Editing a helical minibinder against a Catenulispora protein

The starting design is a 74-residue minibinder that lays two helices against its target, a mycothiol-dependent maleylpyruvate isomerase metal-binding domain-containing protein from Catenulispora. All structures here are models, and every binding outcome is computed from them rather than measured.

Target: MTTTGAHYRVIRGELTALAATLSAEQAATPVPALPGWSVHDTYAHLAGICSDILTGTVGDPHDAAWTAGHVAARADVPLAEICRQWNADAPTVEERLDRPEMRRAVFALFDVFHHGHDVRGALGIVEARDTPQTQFVAQLMTKFKALEWGRAGHPPIRLATPSGSWRLGAPDAEDAADAEPVASLDTSDFELARIIVGRRSRAQMLAAGWVGDPEPIVDLLPVFGPPVTDLTE

Starting binder: METEIERLERIIRERDERVERFARAVLDYINAIDSDLSEEEKREFLAFAISMLRLLNPHRIQNDEEKLERLRRE

Modelled complex:
Amino acid sequence: MTTTGAHYRVIRGELTALAATLSAEQAATPVPALPGWSVHDTYAHLAGICSDILTGTVGDPHDAAWTAGHVAARADVPLAEICRQWNADAPTVEERLDRPEMRRAVFALFDVFHHGHDVRGALGIVEARDTPQTQFVAQLMTKFKALEWGRAGHPPIRLATPSGSWRLGAPDAEDAADAEPVASLDTSDFELARIIVGRRSRAQMLAAGWVGDPEPIVDLLPVFGPPVTDLTE
Amino acid sequence: METEIERLERIIRERDERVERFARAVLDYINAIDSDLSEEEKREFLAFAISMLRLLNPHRIQNDEEKLERLRRE
Repeated sequence: MTTTGAHYRVIRGELTALAATLSAEQAATPVPALPGWSVHDTYAHLAGICSDILTGTVGDPHDAAWTAGHVAARADVPLAEICRQWNADAPTVEERLDRPEMRRAVFALFDVFHHGHDVRGALGIVEARDTPQTQFVAQLMTKFKALEWGRAGHPPIRLATPSGSWRLGAPDAEDAADAEPVASLDTSDFELARIIVGRRSRAQMLAAGWVGDPEPIVDLLPVFGPPVTDLTE
Repeated sequence: METEIERLERIIRERDERVERFARAVLDYINAIDSDLSEEEKREFLAFAISMLRLLNPHRIQNDEEKLERLRRE
């Protein structure tokens, strides 16, 4: 059984191996999913979160300056050195993520997974999409989305990937098993996770091969709403 | 008639409610596994979860809020 810390370790290993191949120009590439951040800045953030967990110095999570602090502190640190620091901190953090009392571990995993793919998208790299890590993240995010959807009372929809099938919707009706979804989507685990985290525009979601009418729900599916511009990745 | 300020206030409120519902879904999942979190621990976890979710989309939130502040100054 693969643990949260083990998933984080795999993703970190993939990202630091990628970083070792990047030119200075590639490291300076703006990340479209994170306007205002470069590839370098995104690695600085990932290393910074890991360092803050290790040292118990997690900042005020309500303050956007917290992540800006990760970037500012590492502005003059070469990407290779950022990765060296991250690799030095990570084994202890990865072990802590697996402790039963570490209830917040899922957020560290979401952070490294989604920002890792933000980096790959900026560089035009299509890798690590059909992996156990993607399956795990997609299943958890979809589970949480289904609970959120039911509490909100949104119209029923069906979502399916190779690894699972979910019915979102509040069937307060006694015939909930037969409730007709207003829309159904069969997609990949990767695509579903990226939709839920807000990496697909309204236009991209409408084009995604829905059966039925997704218009009433596409703005509700991403947790923060859809981005205003298409993300090509 | 809804002004542009009122529209942005509504959009931000509805987004924040959705984020809170998602964060509460995470809380419910964790509480079912570990059981019997205190009410204080639940409140602390919810605040933390909302903040960590915002880190996944920091620039989207900032842009909406900045537009609202600009319009209020006009």

The binder's first helix rests Phe22, Val26 and Tyr29 against target Phe144. Its second covers target Phe107 and Trp66 with hydrophobic side chains. Each mutant is compared with the parent sequence, the best design so far, and all edits are to the binder.

1. Q: Loop residue Asp34 forms a salt bridge with target Arg103. Which way does aspartate 34 to phenylalanine move predicted binding? A: Neither way, so the parent sequence stays. The ring packs against the same arginine, perhaps making up for the lost charge pair.

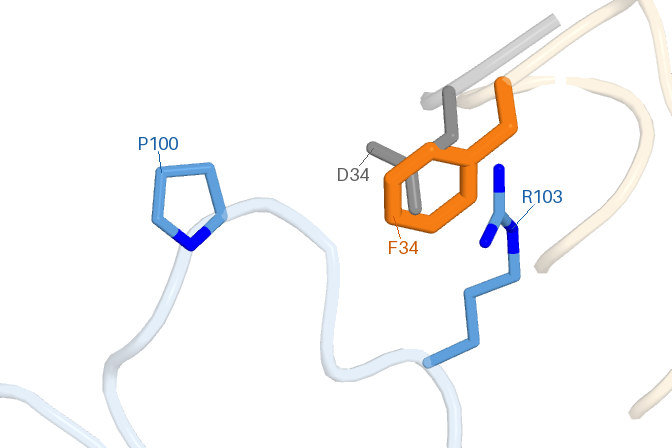
Aspartate 34 to phenylalanine near target Pro100 and Arg103, with the old side chain gray, the new one orange and target residues blue. Here and below, any dashes link polar atoms that lie close in one sampled model; the text counts only contacts that most of the models share.

2. Q: Arg18 hydrogen-bonds to the target's backbone, Tyr29 touches target Phe144, Met52 target Trp66 and Phe107, and Leu56 target Phe110 and Val197. Do arginine 18 to alanine, tyrosine 29 to phenylalanine, methionine 52 to phenylalanine and leucine 56 to asparagine together improve binding? A: No, it is predicted to be far worse. Ala18 loses the hydrogen bonds, Phe52 leaves target Trp66, and Asn56 leaves target Phe110. A polar group in that hydrophobic patch may be costly, but no edit is isolated.

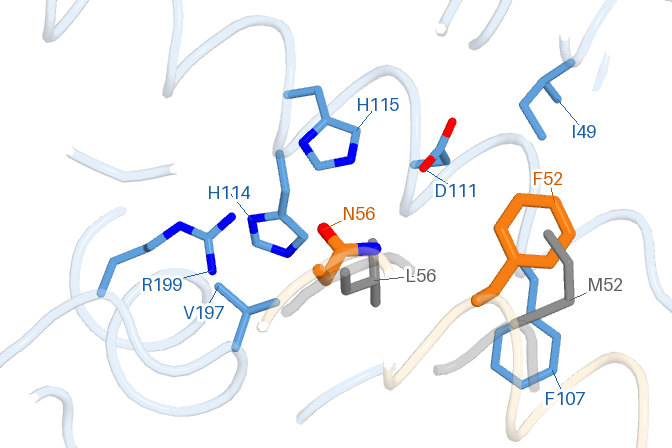
Leucine 56 to asparagine and methionine 52 to phenylalanine, with target Phe107, Asp111 and Val197.

3. Q: Arg15 leans on target Phe224. Would arginine 15 to asparagine be a step backward? A: No, the prediction is more like standing still. Asn15 only grazes target Phe224 and Gly225, so the original contact seems dispensable.

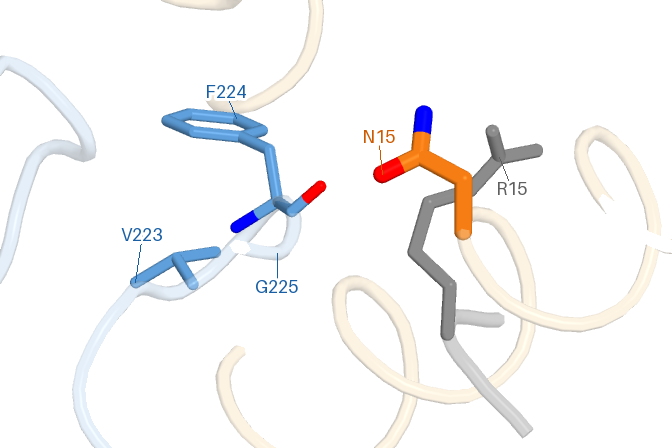
Arginine 15 to asparagine beside target Val223, Phe224 and Gly225.

4. Q: Arg7, early in the first helix, has no lasting target contact. How is binding affected by arginine 7 to phenylalanine? A: Positively, in the model, and this mutant becomes the parent sequence. Phe7 packs on target Pro226 and Val228, binder Glu4 and Leu8 also reach that valine, and binder Arg10 pairs with target Asp219. The ring probably anchors this end of the helix on a nonpolar stretch of loop.

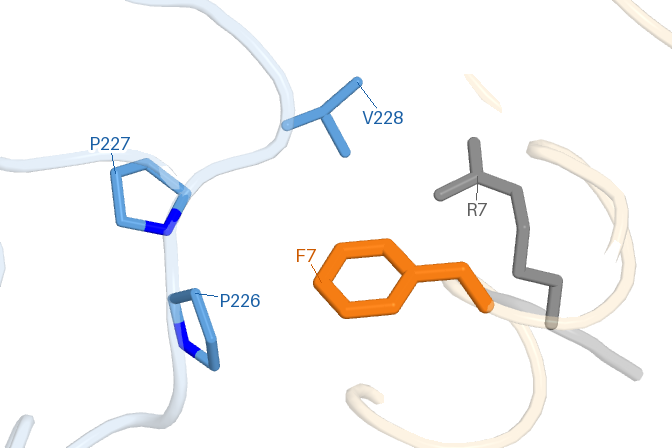
Arginine 7 to phenylalanine by target Pro226, Pro227 and Val228, with the old binder overlaid on the new pose.

5. Q: Pro58, in the second helix, touches target Leu34 and Trp37. How would binding shift with proline 58 to glutamine? A: It is not expected to shift. Gln58 hydrogen-bonds to target Thr67 instead, apparently an even trade, and the edit is not kept.

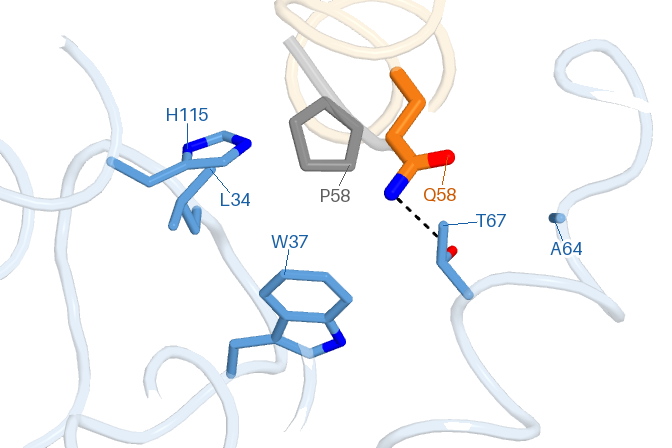
Proline 58 to glutamine among target Leu34, Trp37 and Thr67.

6. Q: Arg10 pairs with target Asp219, Leu56 and Pro58 fill their nonpolar sites, and Arg60 hydrogen-bonds to the backbone of target residues 224 to 226. Assume arginine 10 to tyrosine, leucine 56 to glutamine, proline 58 to leucine and arginine 60 to lysine. Is binding predicted to drop? A: Yes, it is. The salt bridge and Arg60's hydrogen bonds vanish, Gln56 and Leu58 barely reach the target, and binder Phe7 loses its contacts. Any of these losses could contribute.

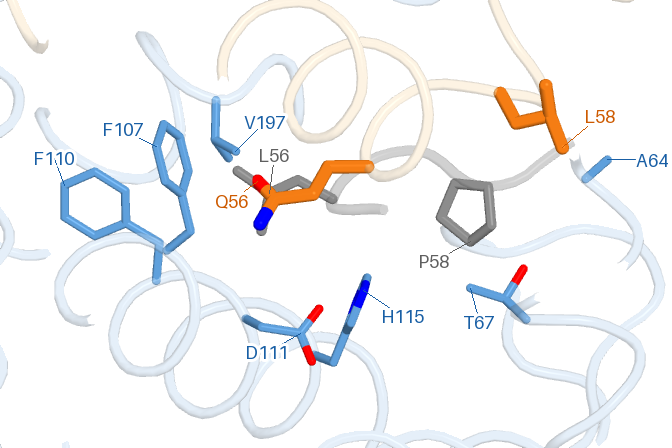
Leucine 56 to glutamine and proline 58 to leucine, with target Ala64, Phe110 and Val197.

7. Q: Arg21 lies against target Glu148. In which direction does arginine 21 to alanine take binding? A: No change is predicted, and the parent sequence stands. Alanine still touches that glutamate, suggesting the long, charged side chain adds little.

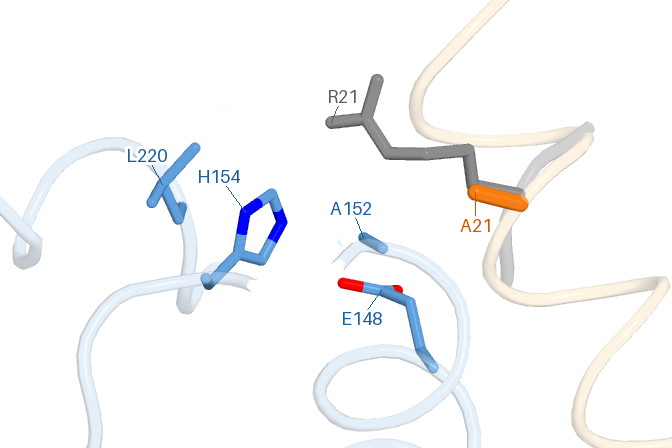
Arginine 21 to alanine near target Glu148 and Ala152.

8. Q: Arg21 touches target Glu148, Asp34 pairs with target Arg103, Ile50 grazes target His62, and Leu56 sits on target Phe110 and Val197. Do arginine 21 to glutamate, aspartate 34 to asparagine, isoleucine 50 to alanine and leucine 56 to isoleucine help? A: No, modelled binding is worse. Glu21 gains a salt bridge with target Arg151, while Asn34 and Ala50 lose contact. Ile56 keeps both hydrophobic partners, though its branched shape may fit less well. The contacts do not single out a cause.

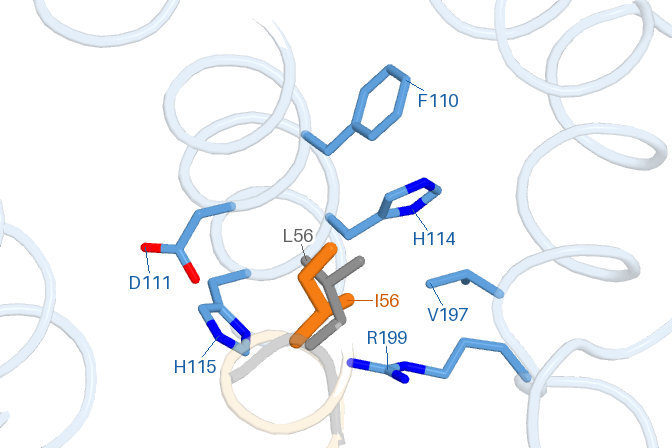
Leucine 56 to isoleucine among target Phe110, His114 and Val197.

9. Q: Ser51 touches target Pro61. Would serine 51 to leucine set the binder back? A: No, it is predicted to hold its ground, and the parent sequence is retained. Leu51 also reaches target Trp66, but the extra packing brings no evident gain.

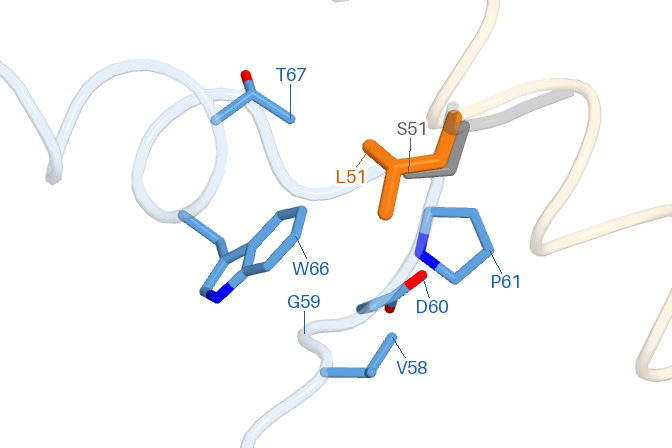
Serine 51 to leucine beside target Pro61 and Trp66.

10. Q: Arg21 touches target Glu148, Asn57 hydrogen-bonds to the backbone of target Val197, and Pro58 and His59 rest on target Trp37. What do arginine 21 to alanine, asparagine 57 to glycine, proline 58 to glutamine and histidine 59 to glutamine do to binding? A: They improve it in the prediction, and all four pass into the parent sequence. Gln59 hydrogen-bonds to target Trp37 and the backbone of target Pro35, Gln58 touches target Ala64, and Gly57 gives up the asparagine's bond. The edits at 21 and 58 are each neutral alone, so the gain may come from Gln59, Gly57 or the combination.

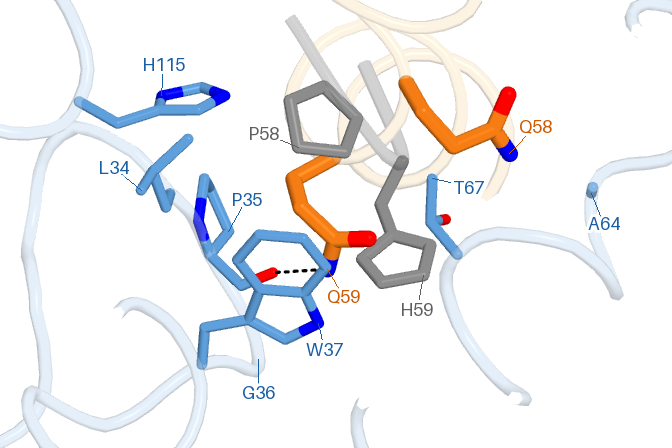
Histidine 59 to glutamine and proline 58 to glutamine, with target Pro35, Trp37 and Ala64.

11. Q: Ala25 sits against target Phe144, Gln58 touches target Ala64, Arg60 bonds to the target's backbone, and Ile61 grazes target Phe224. How would binding shift with alanine 25 to isoleucine, glutamine 58 to isoleucine, arginine 60 to methionine and isoleucine 61 to tyrosine? A: It is expected to weaken sharply. Ile25 loses target Phe144, Ile58 and Tyr61 make little or no contact, and Met60 packs on the loop without the hydrogen bonds. Crowding at 25 and lost bonding at 60 are both plausible causes.

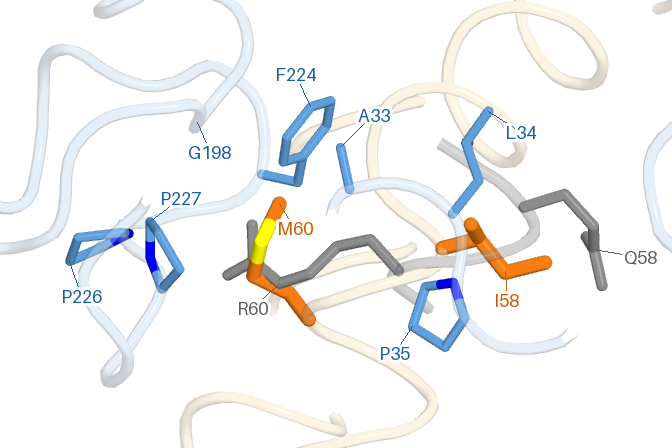
Arginine 60 to methionine and glutamine 58 to isoleucine, with target Leu34, Phe224 and Pro227.

12. Q: Val26 contacts target Phe107 and Phe144. Given valine 26 to alanine, is binding predicted to drop? A: No, it stays level, and the parent sequence is unchanged. Alanine still reaches both rings, so a methyl group seems sufficient.

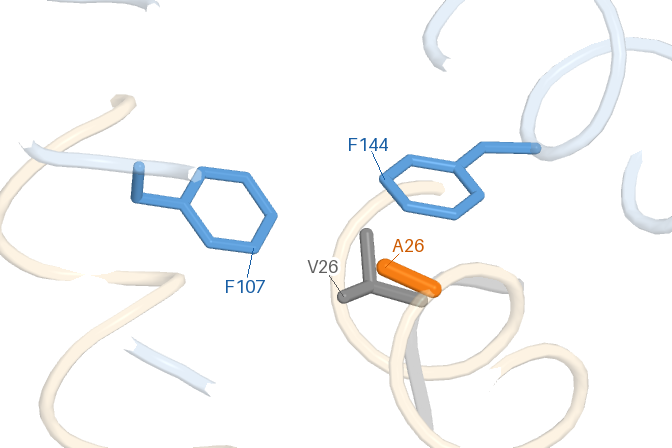
Valine 26 to alanine beside target Phe107 and Phe144.

13. Q: Phe7 packs on target Pro226 and Val228. Which way does phenylalanine 7 to valine move binding? A: Steeply downward, by prediction. Val7 makes no lasting contact, binder Glu4 and Leu8 leave target Val228, and binder Arg10 loses its salt bridge. Valine is hydrophobic but probably too short to reach the loop.

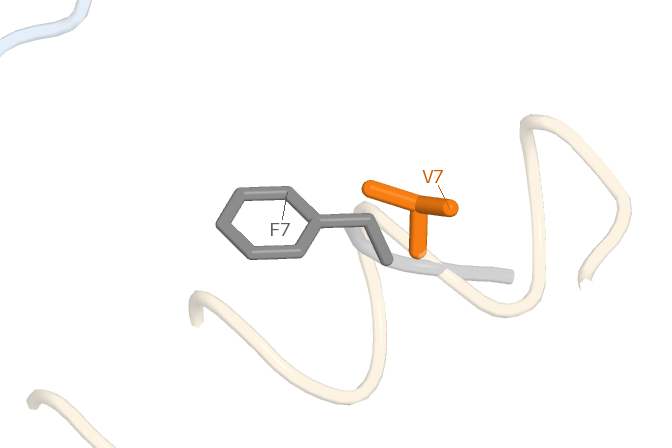
Phenylalanine 7 to valine, with the old binder overlaid on the new pose.

14. Q: Arg18 hydrogen-bonds to the backbone of target Asp219 and touches target Gly225. Does arginine 18 to tryptophan make the binder better? A: No, predicted binding is about the same, and the edit is set aside. Trp18 lies on target Phe224 and Gly225, possibly offsetting the lost bond.

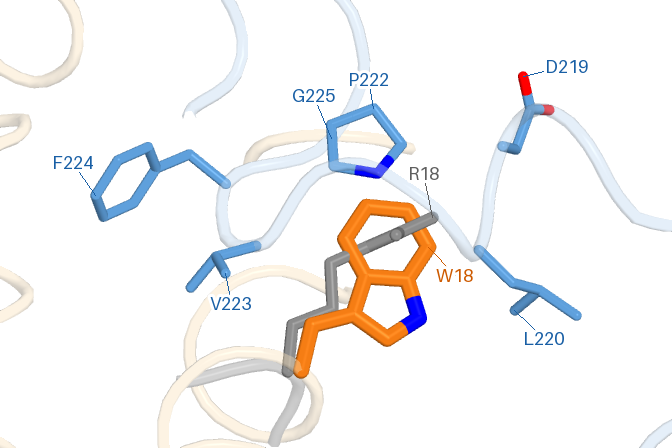
Arginine 18 to tryptophan near target Asp219, Phe224 and Gly225.

15. Q: Ile5 has no steady target contact, Phe7 touches target Pro226 and Val228, Val19 target Phe224, and Asn63 target Pro35. Would isoleucine 5 to lysine, phenylalanine 7 to methionine, valine 19 to isoleucine and asparagine 63 to histidine be a step backward? A: No, the model has them marking time, so the parent sequence remains. Lys5 stays clear of the target, and the others keep their partners. Met7 also touches target Arg202, suggesting that a long nonpolar chain can stand in for the ring.

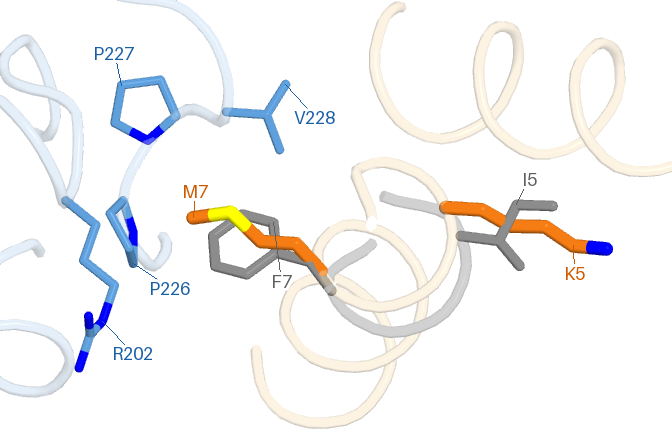
Phenylalanine 7 to methionine and isoleucine 5 to lysine, with target Arg202, Pro226 and Val228.

The best design is mutant 10, which carries Phe7, Ala21, Gly57, Gln58 and Gln59. It has a confidently modelled interface and is predicted to bind far better than the start.

Final binder: METEIEFLERIIRERDERVEAFARAVLDYINAIDSDLSEEEKREFLAFAISMLRLLGQQRIQNDEEKLERLRRE

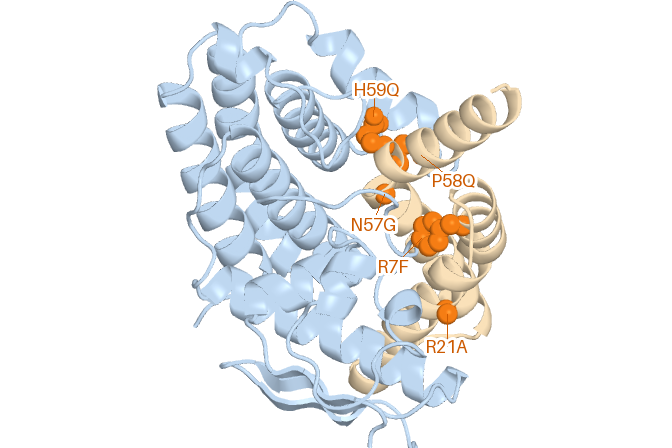
The final complex, with the target pale blue, the binder pale orange and side chains that differ from the start as orange spheres.

The predictions favor a long hydrophobic side chain at binder position 7, reaching target Pro226 and Val228, and disfavor valine or arginine there. They also favor Gly57, Gln58 and Gln59 as a group, with Gln59 hydrogen-bonding to target Pro35 and Trp37. The modelled core remains hydrophobic, with binder Phe22, Ala25, Tyr29, Phe48 and Met52 covering target Phe144, Phe107 and Trp66.

Binder Leu56, on target Phe110 and Val197, and Arg60, bonding to the target's loop backbone, look worth keeping. Every mutant replacing either fares worse in the model, though always alongside other edits. Positions 15, 18, 21, 26, 34 and 51 each tolerate a substitution without predicted gain, so an added contact is not by itself a reason to expect stronger binding.